The target is Z ring-associated protein ZapA from Pseudomonadota: MSNKEILTLKIMTKEISIACPEEDKAGLIVAAEILNSKIASIPDKANALILASLDLAFQSTQQTSGEMVNPDLTHEIANLISHVDQSLQD

The starting antibody Fv, numbered sequentially along each chain, is: VH: QVQLQQSGPGLVKPSQTLSLTCGISGDSISNTNNYWNWLRQSPSRGLEWLGRTFYLFQWINDYAVSMKSRITINPDTSRNQFSLQLNSVTPEDTAVYYCARLGVAGGPSSILGFDVWGRGTLVTVSS VL: QSVLTQPPSASGTPGQRVTISCSGSSSNIGSNLVNWYQQVPGKPPKLLIYYDSKRPSGVSDRFSGSKSGTSASLAISGLQSEDEADYYCEALDDGYITRVFGGGTKLTVL

Backbone model:
């Protein structure tokens, strides 16, 4: 049975509990760490969340040469990069 | 391949300023997916994170609370390098100093960890 | 005084399995992922394990990481003489800027 577990994350000062498969926990923790680190570092505290979110959204567009981000394409590019990286081992 | 090359003097007198430089090859200091860090290591204190610089719409510096009054980290985009200045040093600042890259985001396979390190610079503070 | 606590030393003989512990608190290991570094004398640290248990490309599967609560563990199976090194754990602190390290464990291969 695919087990969903409760993962509690802290983003800014807010605790958020989400149900997720166990295999997704590490990725969600990394995502929360990245987001919190960017928010904490931005001097413009009134806009910190907006600027952090804008940066992450902009990074998503850097994965393609098009004008929009396609989540399916991003996934395919990551798989391709992983295979190429394996073949270029020292 | 990303590499970090450190330079700077290894001997500093007490009360003076410690100054080191870290050059970056194979990556851009302006890459918003990476943070550029200074750390140090001594037998008595182990590994310590000192601070970082990175670009996110503007240059941002973060420093360890214990160092904040004495430390400055400056990016130099024209030379693709970043520097460390530590003011008013004492013998307790004697350590091997490292620059290191912290990968934050650069695609789905990004690693949130210190994945590239300089070779280290021993800085001795003595009178 | 390191923020994360590791035993100062560990030892084993070739072929054995050795574990190195790293103890923290809810403000670091309990909330955030743990990385491990190997440092051969005279060289900078090298990333060995990230995100609690993942290995970078080129790191032997003899190295594995795990975490439970506020404690993390590095295991080295099939111990070899080249595994003799210092090992450090590291995690993000709850301020989301500072990264904290263990005091290091000197592994001796007998």
């Amino acid at each position: 049975m695919s087990n969903k577990e409760i993962l509690t994350l802290k983003i800014m000062t807010k605790e958020i509990s989400i149900a997720c498969p166990e295999e997704d926990k590490a990725g969600l923790i990394v995502a929360a760490e990245i987001l919190n680190s960017k928010i904490a570092s931005i001097p413009d505290k009134a806009n910190a969340l907006i600027l952090a979110s804008l940066d992450l959204a902009f990074q998503s567009t850097q994965q393609t040469s098009g004008e929009m981000v396609n989540p399916d394409l991003t996934h395919e590019i990551a798989n391709l990069i992983s295979h190429v990286d394996q073949s270029l081992q020292d | 391949q990303v590499q970090l090359q450190q330079s700077g003097p290894g001997l500093v007198k007490p009360s003076q300023t410690l100054s080191l430089t870290c050059g970056i090859s194979g990556d851009s200091i302006s890459n918003t997916n990476n943070y550029w860090n200074w750390l140090r290591q001594s037998p008595s204190r182990g590994l310590e994170w000192l601070g970082r610089t990175f670009y996110l719409f503007q240059w941002i510096n973060d420093y360890a609370v214990s160092m904040k009054s004495r430390i400055t980290i400056n990016p130099d985009t024209s030379r693709n390098q970043f520097s460390l200045q530590l003011n008013s040093v004492t013998p307790e600042d004697t350590a091997v100093y490292y620059c290191a890259r912290l990968g934050v985001a650069g695609g789905p396979s990004s690693i949130l960890g210190f994945d590239v390190w300089g070779r280290g610079t021993l800085v001795t503070v003595s009178s | 005084q390191s923020v994360l606590t590791q035993p100062p030393s560990a030892s084993g003989t070739p072929g054995q399995r050795v574990t190195i512990s790293c103890s923290g608190s809810s403000s670091n290991i309990g909330s955030n992922l743990v990385n491990w570094y190997q440092q051969v004398p005279g060289k900078p640290p090298k990333l060995l394990i990230y995100y609690d248990s993942k290995r970078p490309s080129g790191v032997s599967d003899r190295f594995s990481g795990s975490k439970s609560g506020t404690s993390a563990s590095l295991a080295i199976s099939g111990l070899q003489s080249e595994d003799e090194a210092d090992y450090y754990c590291e995690a993000l602190d709850d301020g989301y800027i500072t990264r904290v390290f263990g005091g290091g464990t000197k592994l001796t291969v007998l």

All structures and binding effects described here come from predictions rather than measurements.

The first variant combines heavy-chain L56E with light-chain L33W. Heavy-chain Leu56 packs against target Lys38, Ile42 and Asp55, while light-chain Leu33 lies on target Ile29 and Val30 and makes a backbone hydrogen bond to Glu33. The swaps leave the antibody a weaker predicted binder, so the starting design remains the parent, the best design so far. The model cannot place the variant reliably. Glutamate may be repelled by target Asp55, and tryptophan may be too bulky, but either could be responsible.

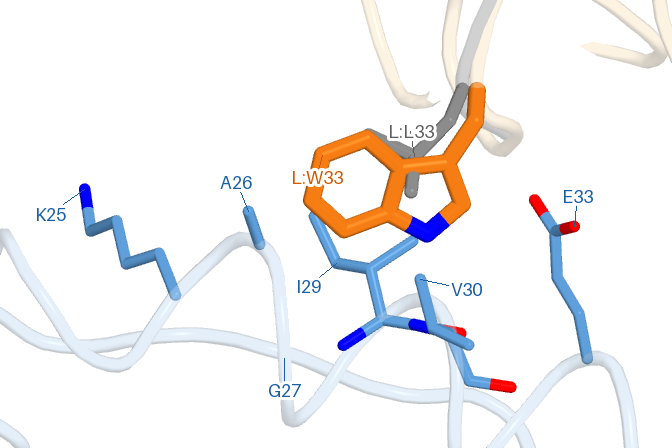
Light-chain L33W is overlaid on the parent's pose near target Ile29, Val30 and Glu33, with the old side chain gray, the new one orange and the target blue. Throughout, dashed lines are the polar contacts of just the one model drawn; the description keeps to bonds found in a majority of the models.

Next come heavy-chain F54Y and light-chain L92P, replacing residues that rest on target Ser41 and Glu33, respectively. Relative to the parent, they seem to leave predicted complex formation about the same, and neither is kept. Tyr54 still packs on Ser41 and adds a hydrogen bond to its backbone, while Pro92 has no steady contact. As the pose shifts, heavy-chain Thr32 and Tyr35 gain contacts and heavy-chain Ile60 and Asp62 lose some, so gains and losses may cancel.

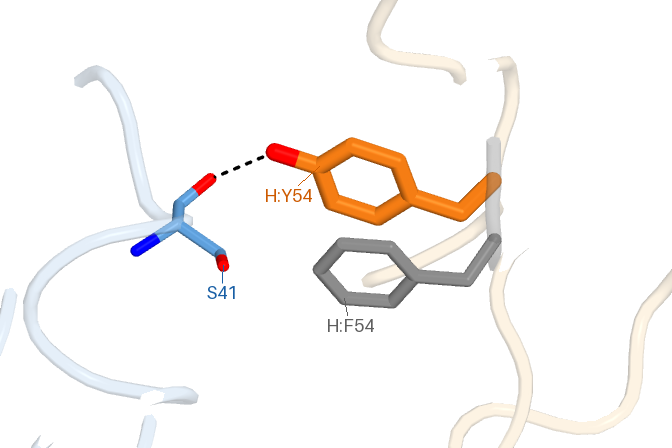
Heavy-chain F54Y is shown with target Ser41.

Heavy-chain N31M and T32S alter CDR-H1, where Asn31 has no steady contact and Thr32 only grazes target Lys38, Asp55 and Gln59. In a word, the prediction is better, and this variant becomes the parent. In a shifted pose, Ser32 hydrogen-bonds to Asp55 and Gln59 and, through its backbone, to Lys38, while Met31 makes no consistent contact. Dropping threonine's methyl group may help the hydroxyl approach this polar patch, though neither swap is tested alone.

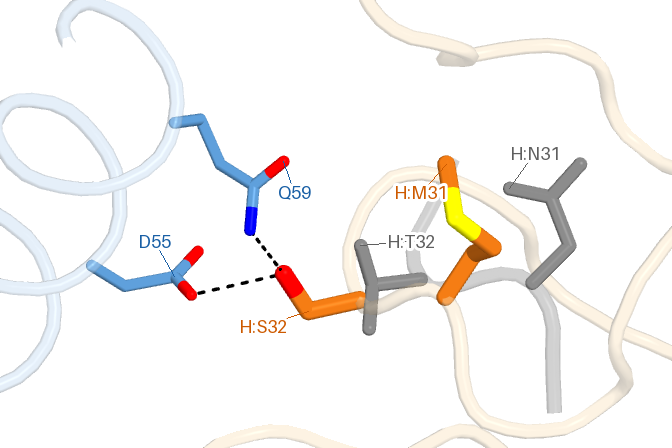
Heavy-chain T32S and N31M are shown with target Asp55 and Gln59.

Heavy-chain F54R and G106F replace the ring on target Ser41 and a CDR-H3 glycine that brushes target Gln63. Their predicted affinity trails the parent's by a wide margin, and both are dropped. No dependable pose emerges. Arginine introduces a positive charge near target Lys38, and phenylalanine adds bulk where the loop may need flexibility, so either could disturb the fit.

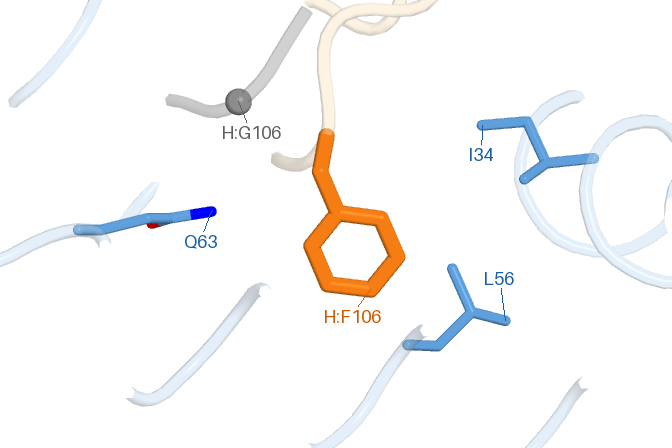
Heavy-chain G106F is overlaid on the parent's pose near target Ile34, Leu56 and Gln63.

Heavy-chain W59L and P108G change residues in CDR-H2 and CDR-H3 that make no lasting contact with the target. They leave the antibody about as good a predicted binder, and the parent stays. Neither new residue engages the target either. The pose shifts, costing heavy-chain Ser32 its bond to target Asp55 and heavy-chain Ile60 its packing on target Ile42 and Pro43. The contacts do not explain why these losses matter so little.

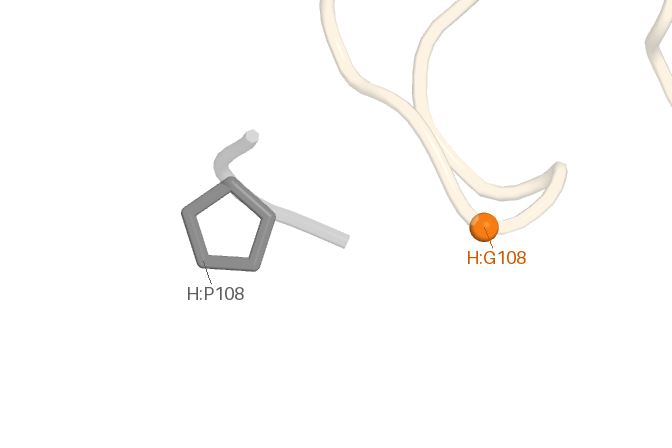
Heavy-chain P108G is shown with the parent overlaid on the new pose and no target residue close enough to draw.

Another variant pairs heavy-chain P108M, at that same noncontacting proline, with light-chain I97F, whose isoleucine sits on target Ala40. Compared with the parent, this seems to strongly disfavor the modelled complex, and it is discarded. Its placement is uncertain. An aromatic ring may crowd the close approach to Ala40, although methionine could also disturb CDR-H3.

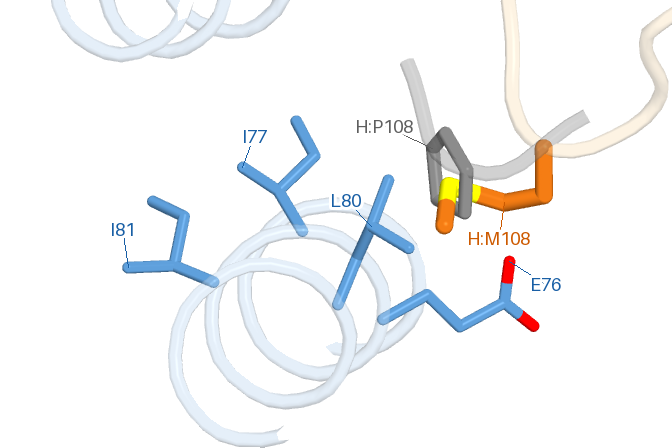
Heavy-chain P108M is shown with target Glu76, Ile77, Leu80 and Ile81.

Heavy-chain L112K comes with light-chain Y51L. Leu112 packs on target Glu33 and Ile34, and Tyr51 covers target Val30. The predicted result is, put simply, much worse, so the parent stands. The model finds no convincing complex. Lysine might look like a partner for Glu33, but burying its charge beside Ile34 could be costly, and leucine may not cover Val30 as the tyrosine ring does.

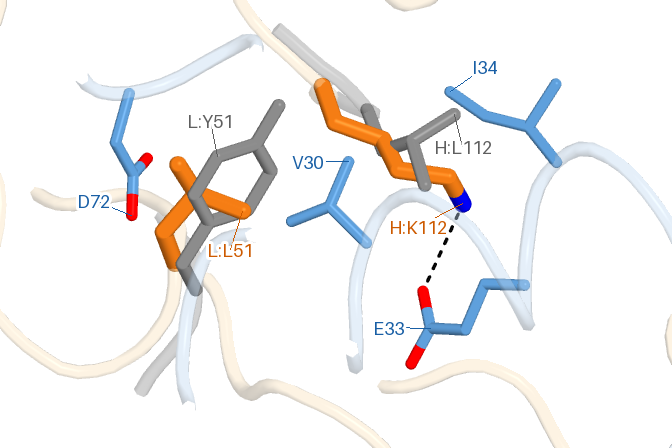
Heavy-chain L112K and light-chain Y51L are shown with target Val30, Glu33, Ile34 and Asp72.

Heavy-chain S32N alone replaces the serine that hydrogen-bonds to target Lys38, Asp55 and Gln59. The predicted affinity roughly equals the parent's, and serine stays. In a shifted pose, Asn32 simply packs on Gln59. Giving up the hydrogen bonds costs little, which cautions against crediting them alone for the earlier CDR-H1 gain.

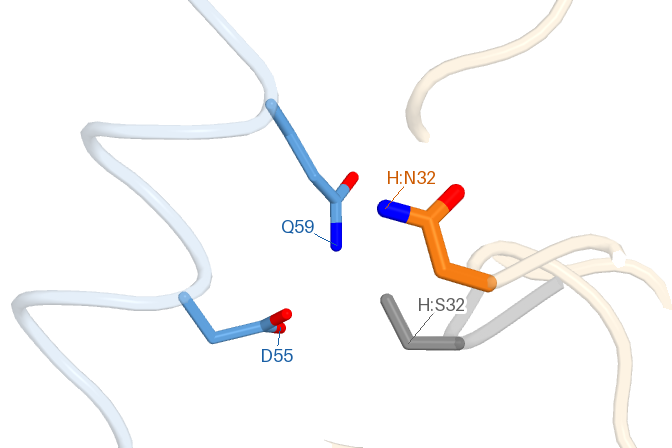
Heavy-chain S32N is shown with target Asp55 and Gln59.

Heavy-chain F54R now appears by itself, removing the ring that rests on target Ser41. It leaves the antibody a far weaker predicted binder and is not kept. The variant has no reliable pose. Arginine is therefore enough to disrupt this parent, perhaps because its long, charged side chain finds no suitable partners in this setting. The earlier result with heavy-chain G106F thus says little about that glycine.

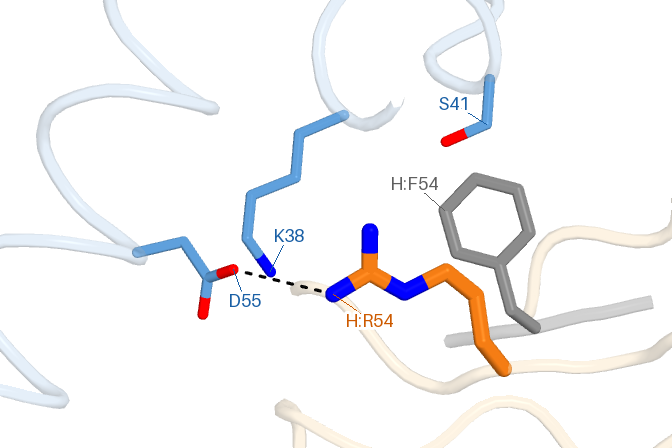
Heavy-chain F54R is shown with target Lys38, Ser41 and Asp55.

Heavy-chain F57R replaces a CDR-H2 phenylalanine that packs against target Leu51, Leu54 and Asp55. Relative to the parent, it seems to sharply disfavor predicted complex formation, and phenylalanine is retained. The model cannot settle on a binding mode. The two target leucines offer a greasy surface suited to an aromatic ring, and a possible salt bridge to Asp55 apparently cannot repay the loss of that packing.

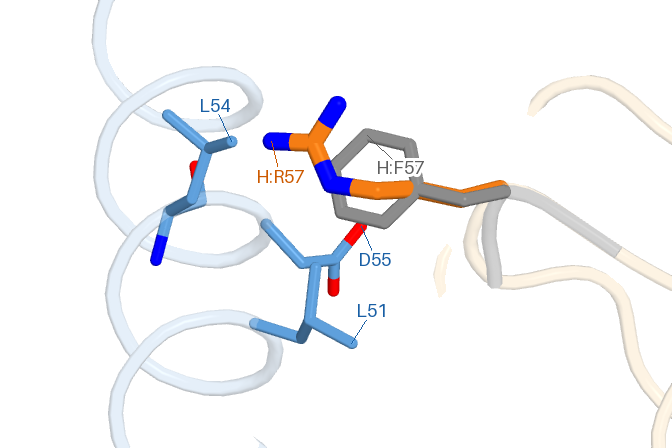
Heavy-chain F57R is overlaid on the parent's pose near target Leu51, Leu54 and Asp55.

Light-chain N32K and R99S change a CDR-L1 asparagine lying against target Glu33 and a CDR-L3 arginine with no steady contact. Summed up in a word, the predicted outcome is better, and both swaps enter the parent. Lys32 only skims Glu33, and Ser99 does not engage. The pose shifts so that light-chain Tyr96 packs on Glu33, while heavy-chain Arg52 loses its bond to target Ser37 and light-chain Leu33 leaves target Ile29. Charge attraction between Lys32 and Glu33 may help, but the contacts do not clearly explain the gain.

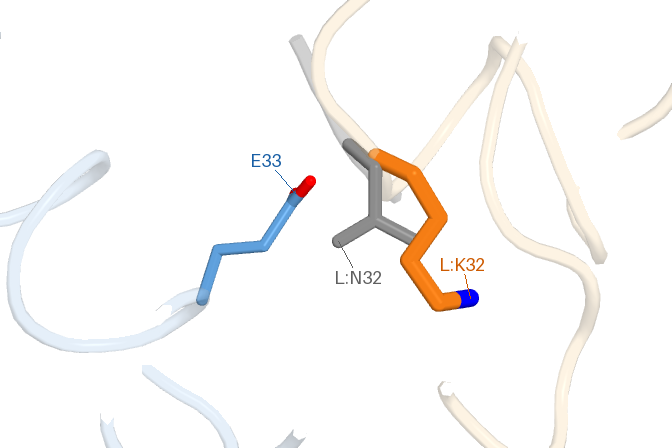
Light-chain N32K is shown with target Glu33.

Heavy-chain L112K returns, this time with light-chain Y96N. In the current parent, Leu112 packs on target Glu33, and Tyr96 lies across target Glu33 and Asn36. The computed affinity falls far short of the parent's, and neither swap is kept. No trustworthy pose is found. Asparagine cannot match tyrosine's broad face, and the second poor result with Lys112 casts suspicion on that charge, though it is never tested alone.

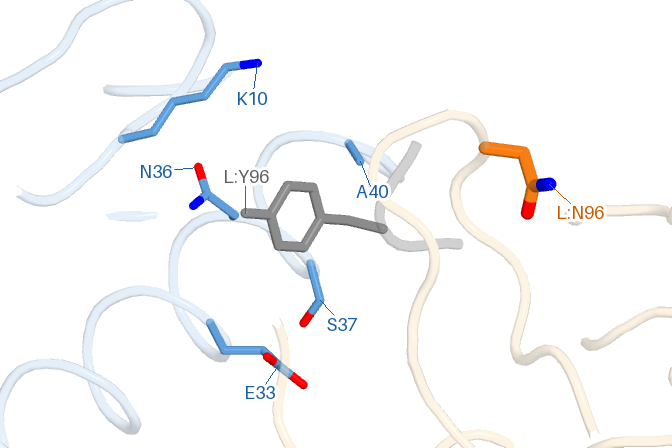
Light-chain Y96N is overlaid on the parent's pose near target Glu33, Asn36, Ser37 and Ala40.

Heavy-chain S32Y puts a large ring in place of the serine, which in this parent hydrogen-bonds only to target Gln59. The swap leaves the antibody an about equally good predicted binder, so the parent is unchanged. Tyr32 packs on target Asp55, Phe58 and Gln59, and neighboring heavy-chain Asn33 gains a hydrogen bond to Gln59. The position seems to have room for quite different side chains, with packing able to stand in for hydrogen bonding.

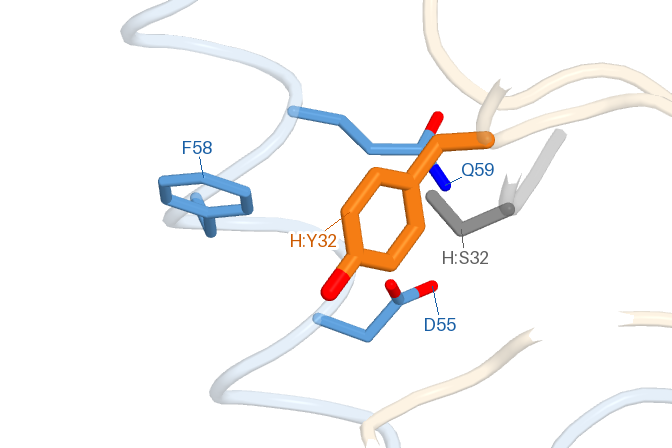
Heavy-chain S32Y is shown with target Asp55, Phe58 and Gln59.

Heavy-chain I60L is paired with light-chain K32Y. Ile60 spans target Ser41, Ile42 and Pro43, while Lys32 lightly touches target Glu33. Against the parent, the pair seems to heavily disfavor the predicted complex and is set aside. Leu60 holds only Pro43, and Tyr32 packs on Glu33. The shifted pose gains contacts with target Ser41 and Lys10, but light-chain Tyr96 and Ile97 lose their packing on target Glu33, Asn36 and Ala40. Leucine's different branching or the new ring may tip the antibody enough to loosen CDR-L3.

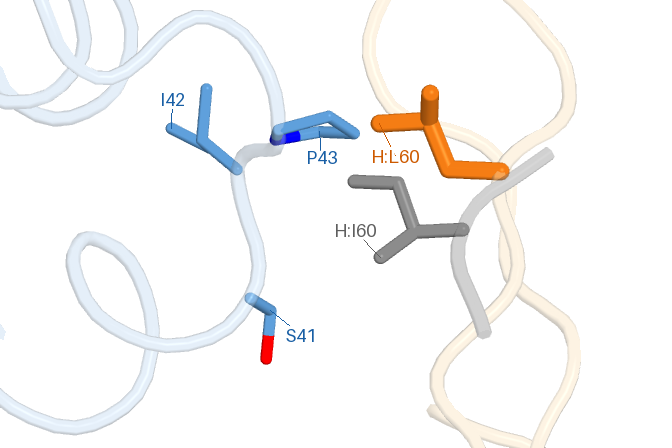
Heavy-chain I60L is shown with target Ser41, Ile42 and Pro43.

Heavy-chain L56H and Q58M both fall in CDR-H2, where Leu56 packs on target Ile42 and Asp55 and Gln58 just reaches target Pro43. In short, the prediction is much worse, and the parent is retained. The model offers no secure placement. Histidine, like the earlier glutamate, brings polarity against Ile42, suggesting that position 56 prefers a nonpolar side chain, although both were accompanied by another swap.

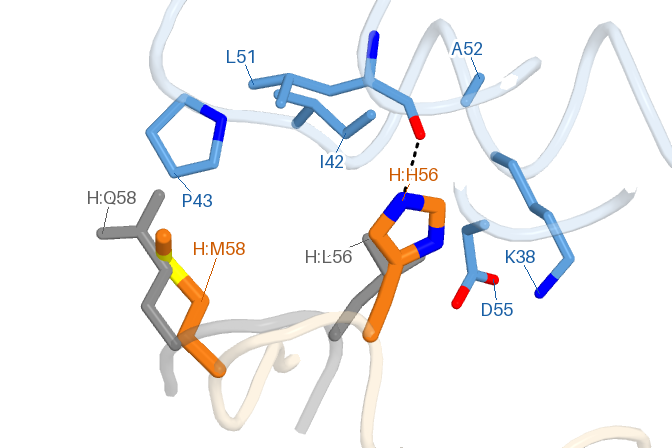
Heavy-chain L56H and Q58M are shown with target Lys38, Ile42, Pro43, Leu51 and Asp55.

Heavy-chain G106D and light-chain L33E introduce acidic side chains. Gly106 now grazes target Leu56 and Gln59, while light-chain Leu33 packs on target Val30 and Glu33 and bonds to the latter through its backbone. The expected affinity lags far behind the parent's, and the swaps are dropped. The pose is again unresolved. The new glutamate would face a nonpolar valine and a like charge, a plausible mismatch, and aspartate may also constrain CDR-H3.

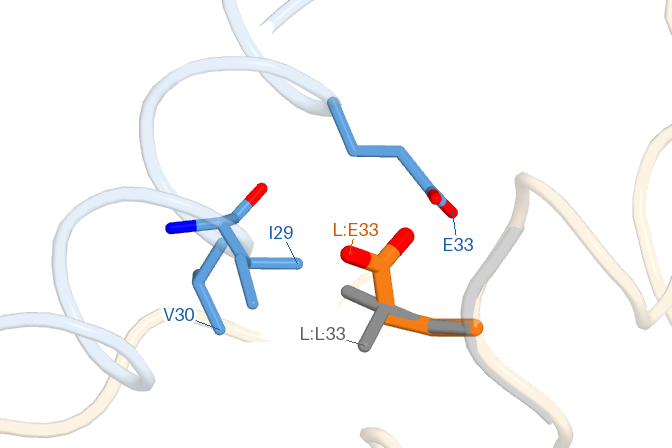
Light-chain L33E is overlaid on the parent's pose near target Ile29, Val30 and Glu33.

Heavy-chain F54R is tried with heavy-chain I111T. Phe54 still rests on target Ser41, and Ile111 in CDR-H3 has no steady contact. These swaps leave the antibody a stronger predicted binder, and it becomes the parent. Arg54 hydrogen-bonds to the backbone of target Lys38 and Ala40, near the end of a helix, while Thr111 stays out of contact. Heavy-chain Tyr35 gains a bond to the target's Ser37 backbone, and heavy-chain Leu56 and Gln58 pack on target Leu51 and Pro43, though heavy-chain Arg52 loses its bond to Ser41.

Backbone carbonyls are good partners for arginine, yet the same swap was disruptive before. Thr111, the inherited light-chain N32K and R99S, or their combination may let it reach them. A swap's effect can depend on the sequence around it.

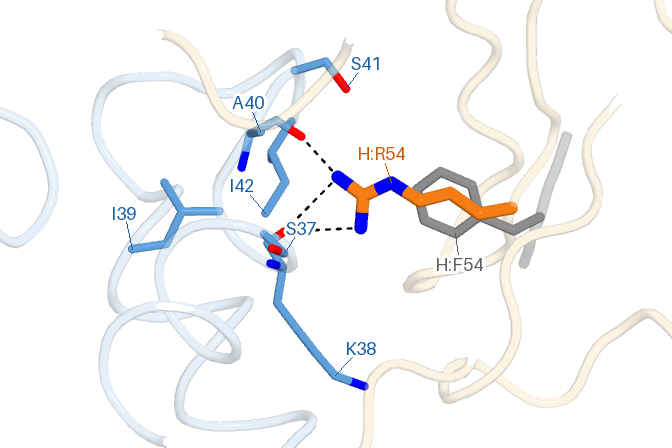
Heavy-chain F54R is shown with target Ser37, Lys38, Ala40 and Ser41.

Heavy-chain G103Y replaces a CDR-H3 glycine that has no regular contact with the target. Relative to the parent, it seems to favor predicted complex formation and is carried forward. Tyr103 makes no steady contact either, and packing is lost between heavy-chain Leu56 and target Leu51, heavy-chain Phe57 and target Asp55, and light-chain Ile97 and target Ala40. The contacts do not account for the gain, though replacing glycine may steady the loop.

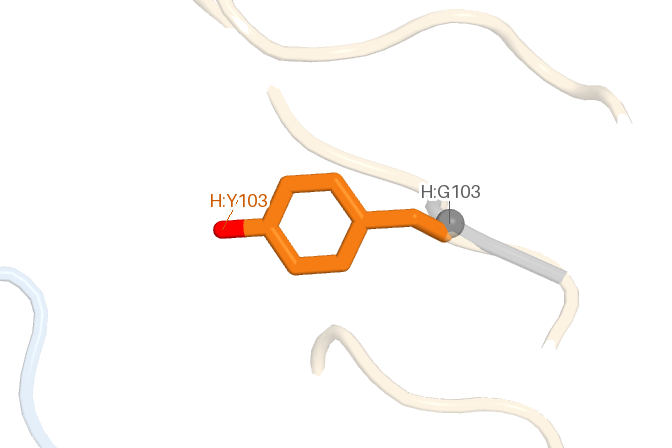
Heavy-chain G103Y is shown with the parent overlaid on the new pose and no target residue close enough to draw.

This variant is the best overall, with a confidently modelled interface and far better predicted binding than the start. It carries heavy-chain N31M, T32S, F54R, G103Y and I111T and light-chain N32K and R99S: VH: QVQLQQSGPGLVKPSQTLSLTCGISGDSISMSNNYWNWLRQSPSRGLEWLGRTRYLFQWINDYAVSMKSRITINPDTSRNQFSLQLNSVTPEDTAVYYCARLYVAGGPSSTLGFDVWGRGTLVTVSS VL: QSVLTQPPSASGTPGQRVTISCSGSSSNIGSKLVNWYQQVPGKPPKLLIYYDSKRPSGVSDRFSGSKSGTSASLAISGLQSEDEADYYCEALDDGYITSVFGGGTKLTVL

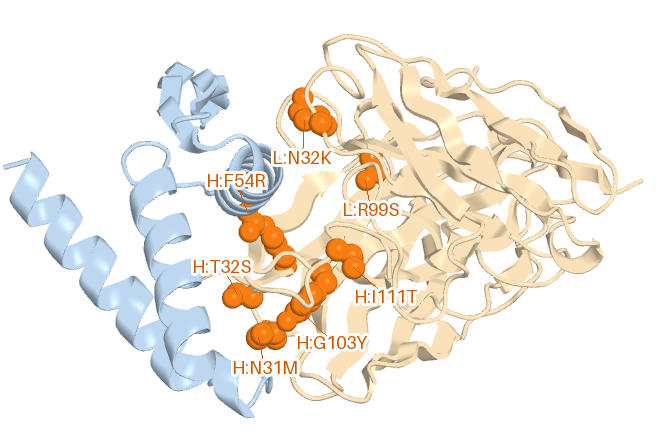
The final complex shows the target in pale blue and the antibody in pale orange, with side chains that differ from the start as orange spheres.

The predictions favor a binder that covers ZapA's nonpolar patches with well-fitting hydrophobic side chains. The clearest case is heavy-chain Phe57 on target Leu51 and Leu54. Evidence from paired swaps also supports keeping heavy-chain Leu56 on target Ile42, heavy-chain Ile60 along target Ser41 to Pro43, and heavy-chain Leu112 on target Glu33 and Ile34. The same goes for light-chain Leu33 and Tyr51 on target Val30, and light-chain Tyr96 across target Glu33 and Asn36.

Around this packing, the favored design supplies hydrogen bonds: heavy-chain Ser32, Asn33, Tyr35 and Asp62 and the Val104 backbone meet target Ser37, Lys38, Ser41, Asp55 and Gln59. Heavy-chain position 32 also tolerates asparagine or tyrosine. Arginine at heavy-chain 54 suits the target backbone at Lys38 and Ala40, but is favored only alongside heavy-chain Thr111 and the light-chain swaps, while tyrosine at heavy-chain 103 helps without a steady contact. The predictions argue against placing charged or polar groups on the nonpolar patches, even when an opposite charge lies nearby, and they counsel caution with extra bulk at light-chain 33 and 97.